# Antibody Fv design against a Methylosinus plasmid stabilization protein

The target was a plasmid stabilization protein from Methylosinus: MARLVVTKLAEADLAGILAGVASEAGVGTAEKYCARFESFFDRLSVYPESYPTRPSLGSHIRVGVVFPYLVIYRHDAAEDMIGVLRILHGRRDITRDLLRA

The starting Fv, numbered sequentially along each chain, was: VH: EVQLQESGPSLVKPSQTLSLTCSVTGDPLRLFSRSWIRKFPGNKLEYMGYINMFGFPKYHPSLKSRISITRDTSKNQYYLQLNSVTTEDTATYYCARINSGYWGQGTSVTVSS VL: DIVLTQSPATLSVTPGDSVSLSCRASQSDDDDLHWYQQKSHESPRLLIKYASVRVSGIPSRFSGSGSGTDFTLSINSVETEDFGMYFCQQADPSMNTFGGGTKLEIK

All structures and all effects of sequence changes described here were computational predictions, not measurements.

## Mutant 1

VH proline 28 was changed to valine and VL lysine 49 to glutamate. The proline had only grazed target Glu11, while the lysine, a framework residue, lay against target Met1 and Val46.

The pair was predicted to be strongly deleterious, so the starting design remained the current lead. No reliable binding arrangement emerged. The new negative charge near target Asp42 may have been repulsive, although losing the rigid proline could also have mattered.

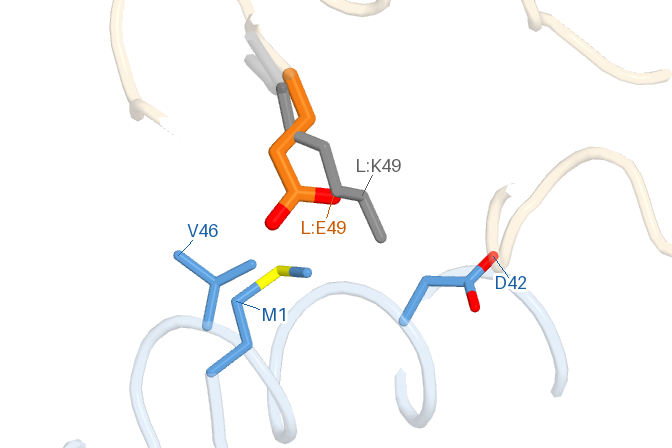
VL lysine 49 to glutamate, overlaid on the earlier pose, with the old side chain gray, the new one orange, and target Met1, Asp42 and Val46 blue. Only one of the repeated predictions is pictured each time, with dashes for its possible hydrogen bonds; a bond that most other predictions lack is treated as absent in the text.

## Mutant 2

This mutant combined VH serine 100 to aspartate, VL aspartate 32 to tryptophan and VL valine 55 to isoleucine. VL Asp32 had formed a salt bridge with target Arg43; the serine and valine had brushed target Asp42 and Met1, respectively.

Predicted binding was far weaker, and the Fv could not be placed with confidence. Plausible causes were a bulky ring replacing a charge partner and, again, an acid introduced near target Asp42.

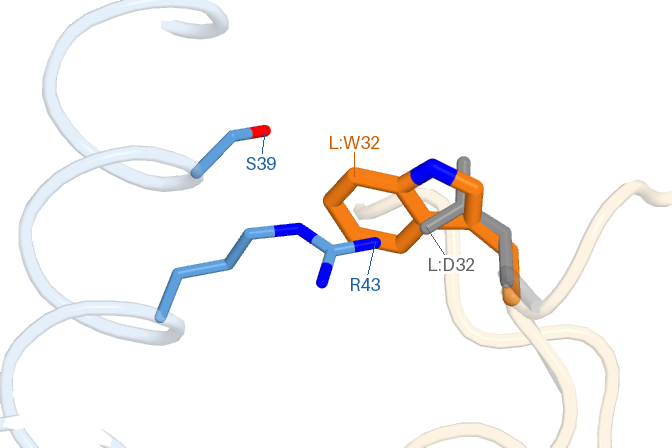
VL aspartate 32 to tryptophan, with target Ser39 and Arg43.

## Mutant 3

The changes were VH serine 33 to phenylalanine and VH asparagine 52 to methionine. The serine had hydrogen-bonded to target Glu38 through both backbone and side chain, and the asparagine had rested on target Cys34.

The calculation strongly disfavored this mutant. VH Phe33 kept the backbone bond and contacted target Cys34, Ala35 and Glu38, while VH Met52 met target Glu31 and Cys34. The Fv shifted, gaining salt bridges elsewhere but losing nonpolar contacts made by VH Phe54 and Phe56. The gains probably could not repay the missing hydroxyl and disturbed packing.

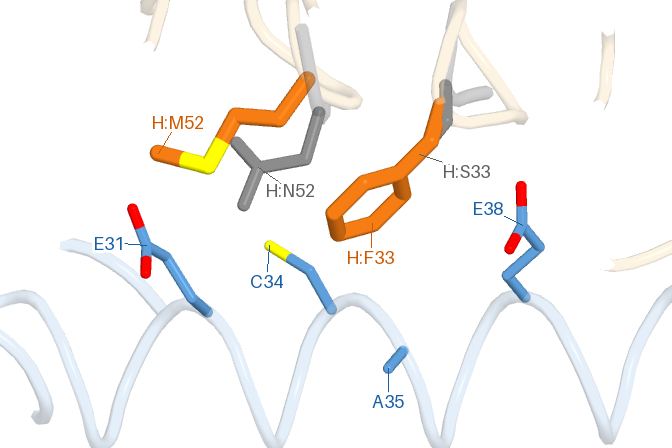
VH serine 33 to phenylalanine and asparagine 52 to methionine, with target Glu31, Cys34, Ala35 and Glu38.

## Mutant 4

VH phenylalanine 32 to tyrosine was paired with VL lysine 49 to glutamate. The phenylalanine had packed against target Glu38 and Phe41, the lysine against target Met1 and Val46.

Together they were predicted to destabilize the complex severely, leaving no trustworthy pose. The VL change shared with mutant 1 became the leading suspect, though it was never tested alone and the added hydroxyl may have contributed.

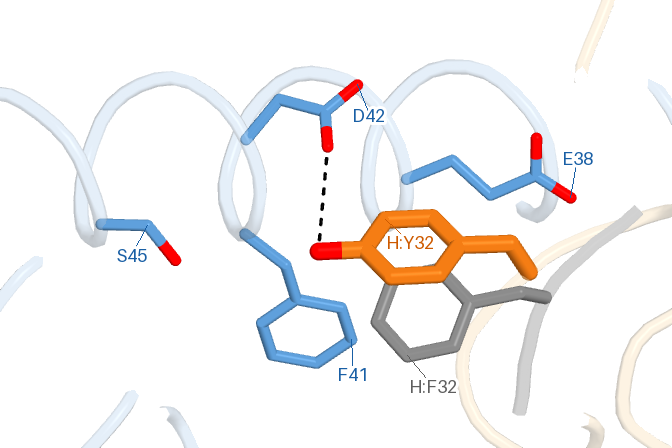
VH phenylalanine 32 to tyrosine, with target Glu38, Phe41, Asp42 and Ser45.

## Mutant 5

VH leucine 31 was changed to valine and VL serine 56 to asparagine. The leucine had contacted target Val6 and Glu11, and the serine had hydrogen-bonded to the backbone of target Met1.

This mutant was predicted to bind more tightly and became the current lead. VH Val31 sat against target Val6 and Phe41, and VH Pro28 settled onto target Glu11. VL Asn56 only skimmed target Met1 and Asp80. A better fit of the compact valine between nonpolar side chains was a reasonable explanation, but neither change was isolated.

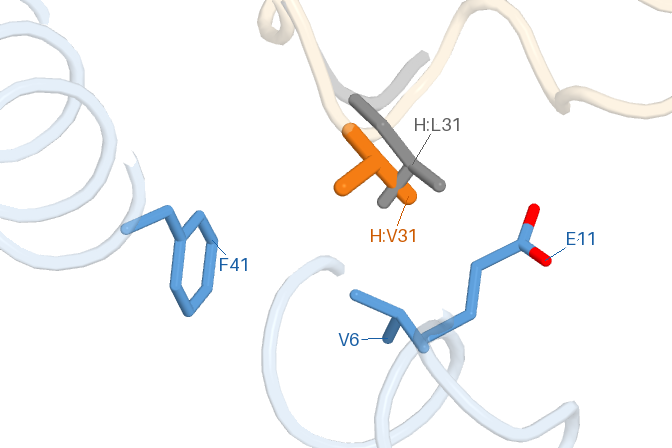
VH leucine 31 to valine, with target Val6, Glu11 and Phe41.

## Mutant 6

The changes were VH tyrosine 50 to phenylalanine and VL tyrosine 50 to arginine. The VH residue had no persistent target contact, whereas the VL ring lay on target Arg43 and Val46.

Predicted binding was much weaker than for the current lead, and no dependable pose was found. The VL change was the likelier cause, since it removed an aromatic surface and put a positive charge beside target Arg43.

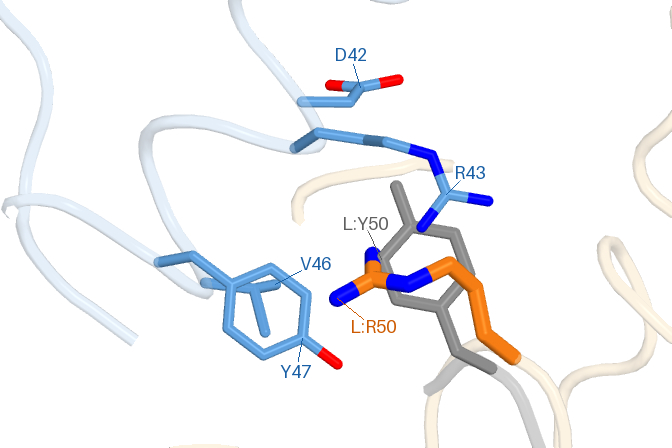
VL tyrosine 50 to arginine, overlaid on the earlier pose, with target Asp42, Arg43, Val46 and Tyr47.

## Mutant 7

VH phenylalanine 56 to tyrosine accompanied VL aspartate 31 to serine. The ring had touched target Val27 and Glu31, and the aspartate had paired with target Arg43.

The combination was predicted to be neutral and was not kept. VH Tyr56 retained the same partners, VL Ser31 lost the salt bridge, and packing appeared elsewhere on target Ala30 and Met1. The bridge may have been dispensable because VL Asp32 also engaged target Arg43.

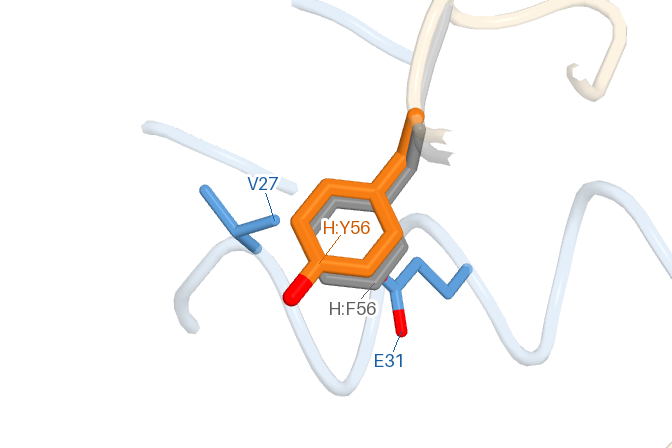
VH phenylalanine 56 to tyrosine, with target Val27 and Glu31.

## Mutant 8

VH arginine 30 was changed to alanine and VL tyrosine 50 to phenylalanine. The arginine had made glancing contact with target Glu11 and Leu14; the tyrosine had covered target Arg43 and Val46.

The calculation showed no clear preference, and the current lead stood. VH Ala30 touched target Glu11, VL Phe50 packed against target Asp42, Arg43 and Val46, and VL Lys49 gained a salt bridge to target Asp42. The ring at VL position 50 seemed to matter more than its hydroxyl.

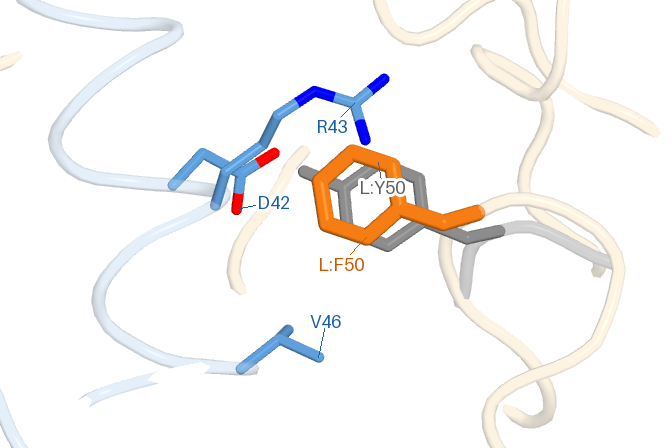
VL tyrosine 50 to phenylalanine, with target Asp42, Arg43 and Val46.

## Mutant 9

This mutant combined VH phenylalanine 54 to methionine with VL valine 55 to methionine. The phenylalanine had rested on target Leu18, Ala19 and Ala22, while the valine scarcely reached target Met1.

The pair was predicted to be beneficial and was carried into the current lead. VH Met54 contacted target Leu18, Ala30 and Cys34, and VL Met55 packed against target Met1, although VH Asn52 left target Cys34. Flexible methionine may have fitted the helical surface better in VH, supplied extra reach in VL, or both.

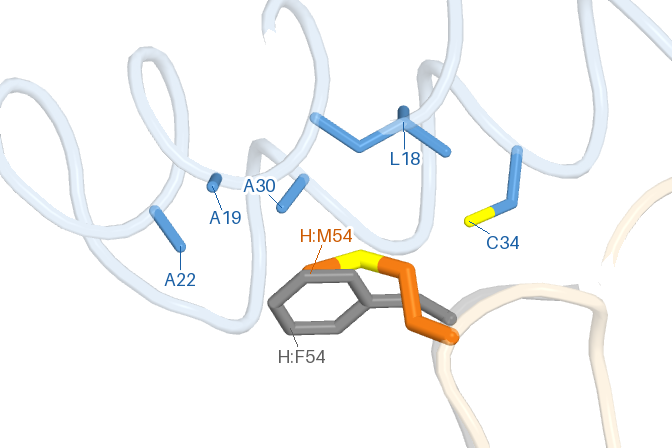
VH phenylalanine 54 to methionine, with target Leu18, Ala19, Ala22, Ala30 and Cys34.

## Mutant 10

The changes were VH arginine 30 to lysine and VL aspartate 31 to leucine. In the current lead, the arginine lay against target Glu11 and the aspartate bridged to target Arg43.

Predicted binding was essentially unchanged, so neither was retained. VH Lys30 only brushed target Glu11 and Leu14, and VL Leu31 made no lasting contact. As in mutant 7, this one salt bridge appeared expendable.

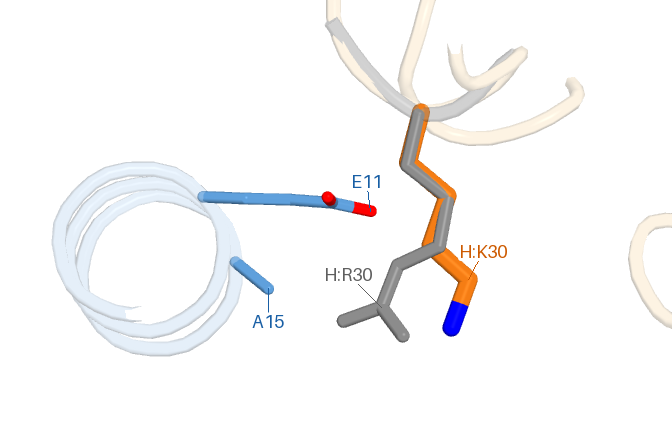
VH arginine 30 to lysine, with target Glu11 and Ala15.

## Mutant 11

VH glycine 26 was changed to serine and VL tyrosine 50 to tryptophan. The glycine had grazed target Arg3. The tyrosine had packed against target Arg43 and Val46, hydrogen-bonding to target Asp42 and the Arg43 backbone.

The mutant was predicted to be neutral and was set aside. VH Ser26 had no steady partner, while VL Trp50 covered target Asp42, Arg43 and Val46. VH Phe32 gained target Leu4, but the VL Asp32 salt bridge and some nearby packing disappeared. Another aromatic ring apparently sufficed, with no net reward for its size.

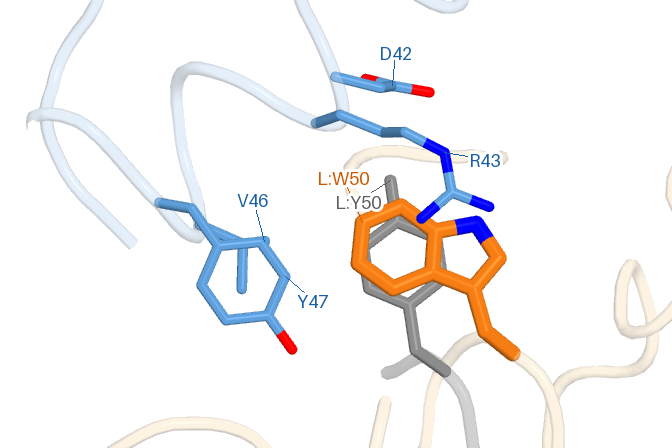
VL tyrosine 50 to tryptophan, with target Asp42, Arg43, Val46 and Tyr47.

## Mutant 12

This mutant combined VH leucine 29 to asparagine, VH phenylalanine 56 to tryptophan and VL valine 53 to alanine. The leucine had lacked a steady target contact, the phenylalanine had touched target Val27 and Glu31, and the valine had met target Val46.

The changes were predicted to stabilize the complex, and all three entered the current lead. VH Asn29 hydrogen-bonded to the backbone of target Leu4 and Val6 and packed against Val5. VH Trp56 spread across target Leu18, Ala22, Val27, Ala30 and Glu31, while VL Ala53 kept only faint contacts and neighboring packing rearranged. An amide can both donate and accept hydrogen bonds along an exposed strand, and an indole covers more surface than a phenyl ring; either could have explained the gain.

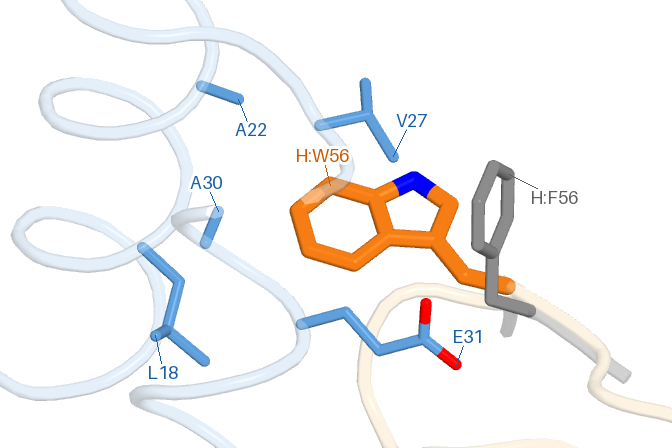
VH phenylalanine 56 to tryptophan, with target Leu18, Ala22, Val27, Ala30 and Glu31.

## Mutant 13

The changes were VH phenylalanine 32 to leucine, VH asparagine 99 to glycine and VL aspartate 31 to glutamate. The ring had contacted target Leu4 and Phe41, the asparagine had skimmed target Asp42, and the aspartate had paired with target Arg43.

The calculation disfavored this mutant. VH Leu32 touched target Glu38 and Phe41 but not Leu4, and VH Gly99 grazed target Met1 and Asp42. Neither VL Glu31 nor VL Asp32 bridged to target Arg43, and VH Trp56 lost target Leu18. Reduced packing or the loss of both bridges could have been responsible.

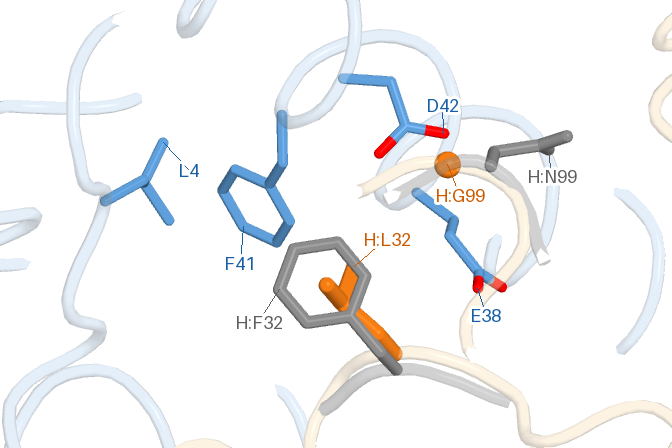
VH phenylalanine 32 to leucine and asparagine 99 to glycine, with target Leu4, Glu38, Phe41 and Asp42.

## Mutant 14

VL aspartate 31 to glutamate was paired with VL tyrosine 50 to glutamate. The aspartate had bridged to target Arg43; the tyrosine had bonded to that residue's backbone and covered target Asp42, Arg43 and Val46.

This mutant was predicted to bind more weakly. VL Glu50 formed a salt bridge with target Arg43, but those from VL positions 31 and 32 vanished, and VH Trp56 again lost target Leu18. The new charge pair seemed a poor substitute for the ring and the original bridges.

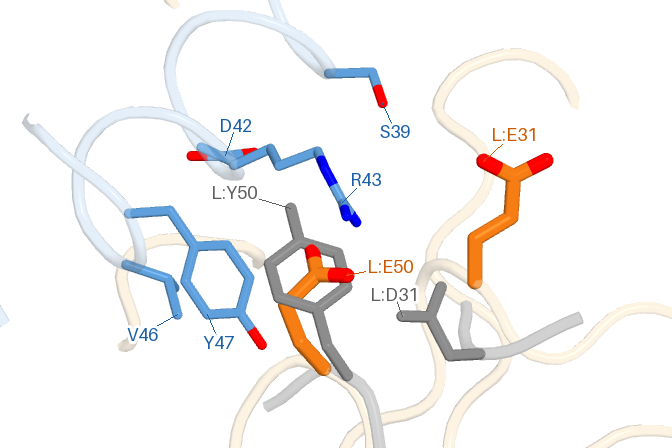
VL tyrosine 50 to glutamate and aspartate 31 to glutamate, with target Ser39, Asp42, Arg43, Val46 and Tyr47.

## Mutant 15

VH phenylalanine 32 was changed to leucine and VL tyrosine 50 to tryptophan. The former had lain on target Leu4 and Phe41, the latter on target Asp42, Arg43 and Val46, with a hydrogen bond to the Arg43 backbone.

The pair was predicted to be deleterious. VL Trp50 added target Tyr47 but lacked the hydrogen bond, and VH Leu32 traded target Leu4 for Glu38. VH Asn29 lost its hold on target Val5 and Val6, as did VH Trp56 on target Leu18. Because VL Trp50 had been tolerated in mutant 11, albeit in an earlier background, suspicion fell on the leucine shared with mutant 13.

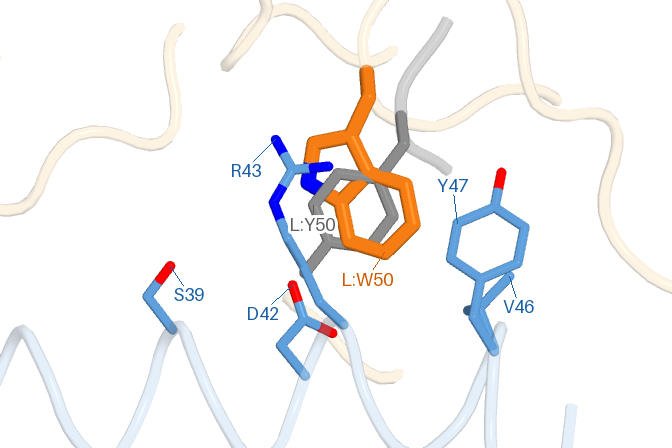
VL tyrosine 50 to tryptophan, with target Ser39, Asp42, Arg43, Val46 and Tyr47.

## Mutant 16

The changes were VL asparagine 56 to serine and VL serine 94 to glutamate. The asparagine by now hydrogen-bonded to the backbone of target Met1, while the serine had no consistent contact.

Predicted binding stayed about the same, and the current lead was kept. VL Ser56 made the same bond and VL Glu94 brushed target Lys32; VL Asp32 lost its salt bridge and VL Lys49 its contact with target Met1. The tolerated return to serine hinted that VH Val31 had mattered more in mutant 5.

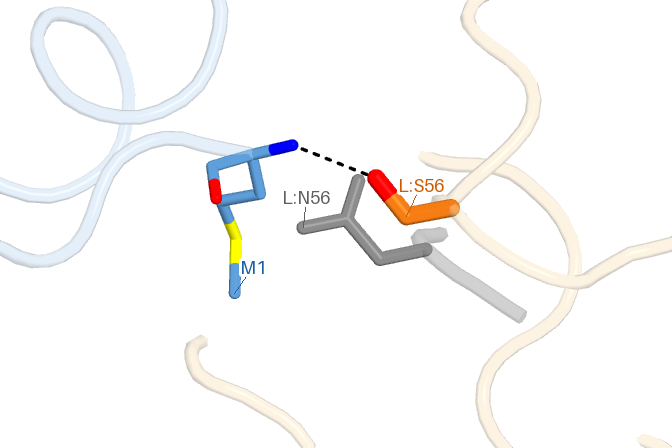
VL asparagine 56 to serine, with target Met1.

## The resulting design

Mutant 12 was the best overall, with predicted binding far stronger than at the start and a confidently modelled interface. It carried VH Asn29, Val31, Met54 and Trp56, together with VL Ala53, Met55 and Asn56.

Its sequence was: VH: EVQLQESGPSLVKPSQTLSLTCSVTGDPNRVFSRSWIRKFPGNKLEYMGYINMMGWPKYHPSLKSRISITRDTSKNQYYLQLNSVTTEDTATYYCARINSGYWGQGTSVTVSS VL: DIVLTQSPATLSVTPGDSVSLSCRASQSDDDDLHWYQQKSHESPRLLIKYASARMNGIPSRFSGSGSGTDFTLSINSVETEDFGMYFCQQADPSMNTFGGGTKLEIK

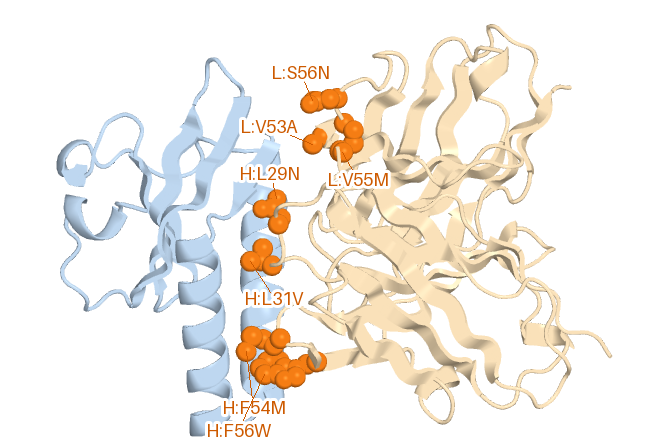
The whole final complex, with the target pale blue, the binder pale orange and side chains that differ from the start as orange spheres.

## What this target wants from a binder

In VH, the predictions favored nonpolar coverage of the target's helical surface from Leu14 to Ala30, supplied by flexible Met53 and Met54 and a broad Trp56. They also favored a compact VH Val31 and an aromatic VH Phe32 around target Leu4, Val6 and Phe41. Small polar side chains added hydrogen bonds, VH Asn29 to the target's strand backbone and VH Ser33 to target Glu38.

In VL, they favored an aromatic ring at position 50 over target Arg43 and Val46, with Lys49 alongside and at least one of Asp31 and Asp32 paired with target Arg43. Near target Met1, VL Met55 provided packing, and either serine or asparagine served at VL position 56.

The calculation disfavored mutants with a charge at VL position 50, an acid near target Asp42 at VL position 49 or VH position 100, a bulky ring at VH position 33 or VL position 32, or leucine at VH position 32. Every mutant combined changes, so these preferences at single positions remain inferences.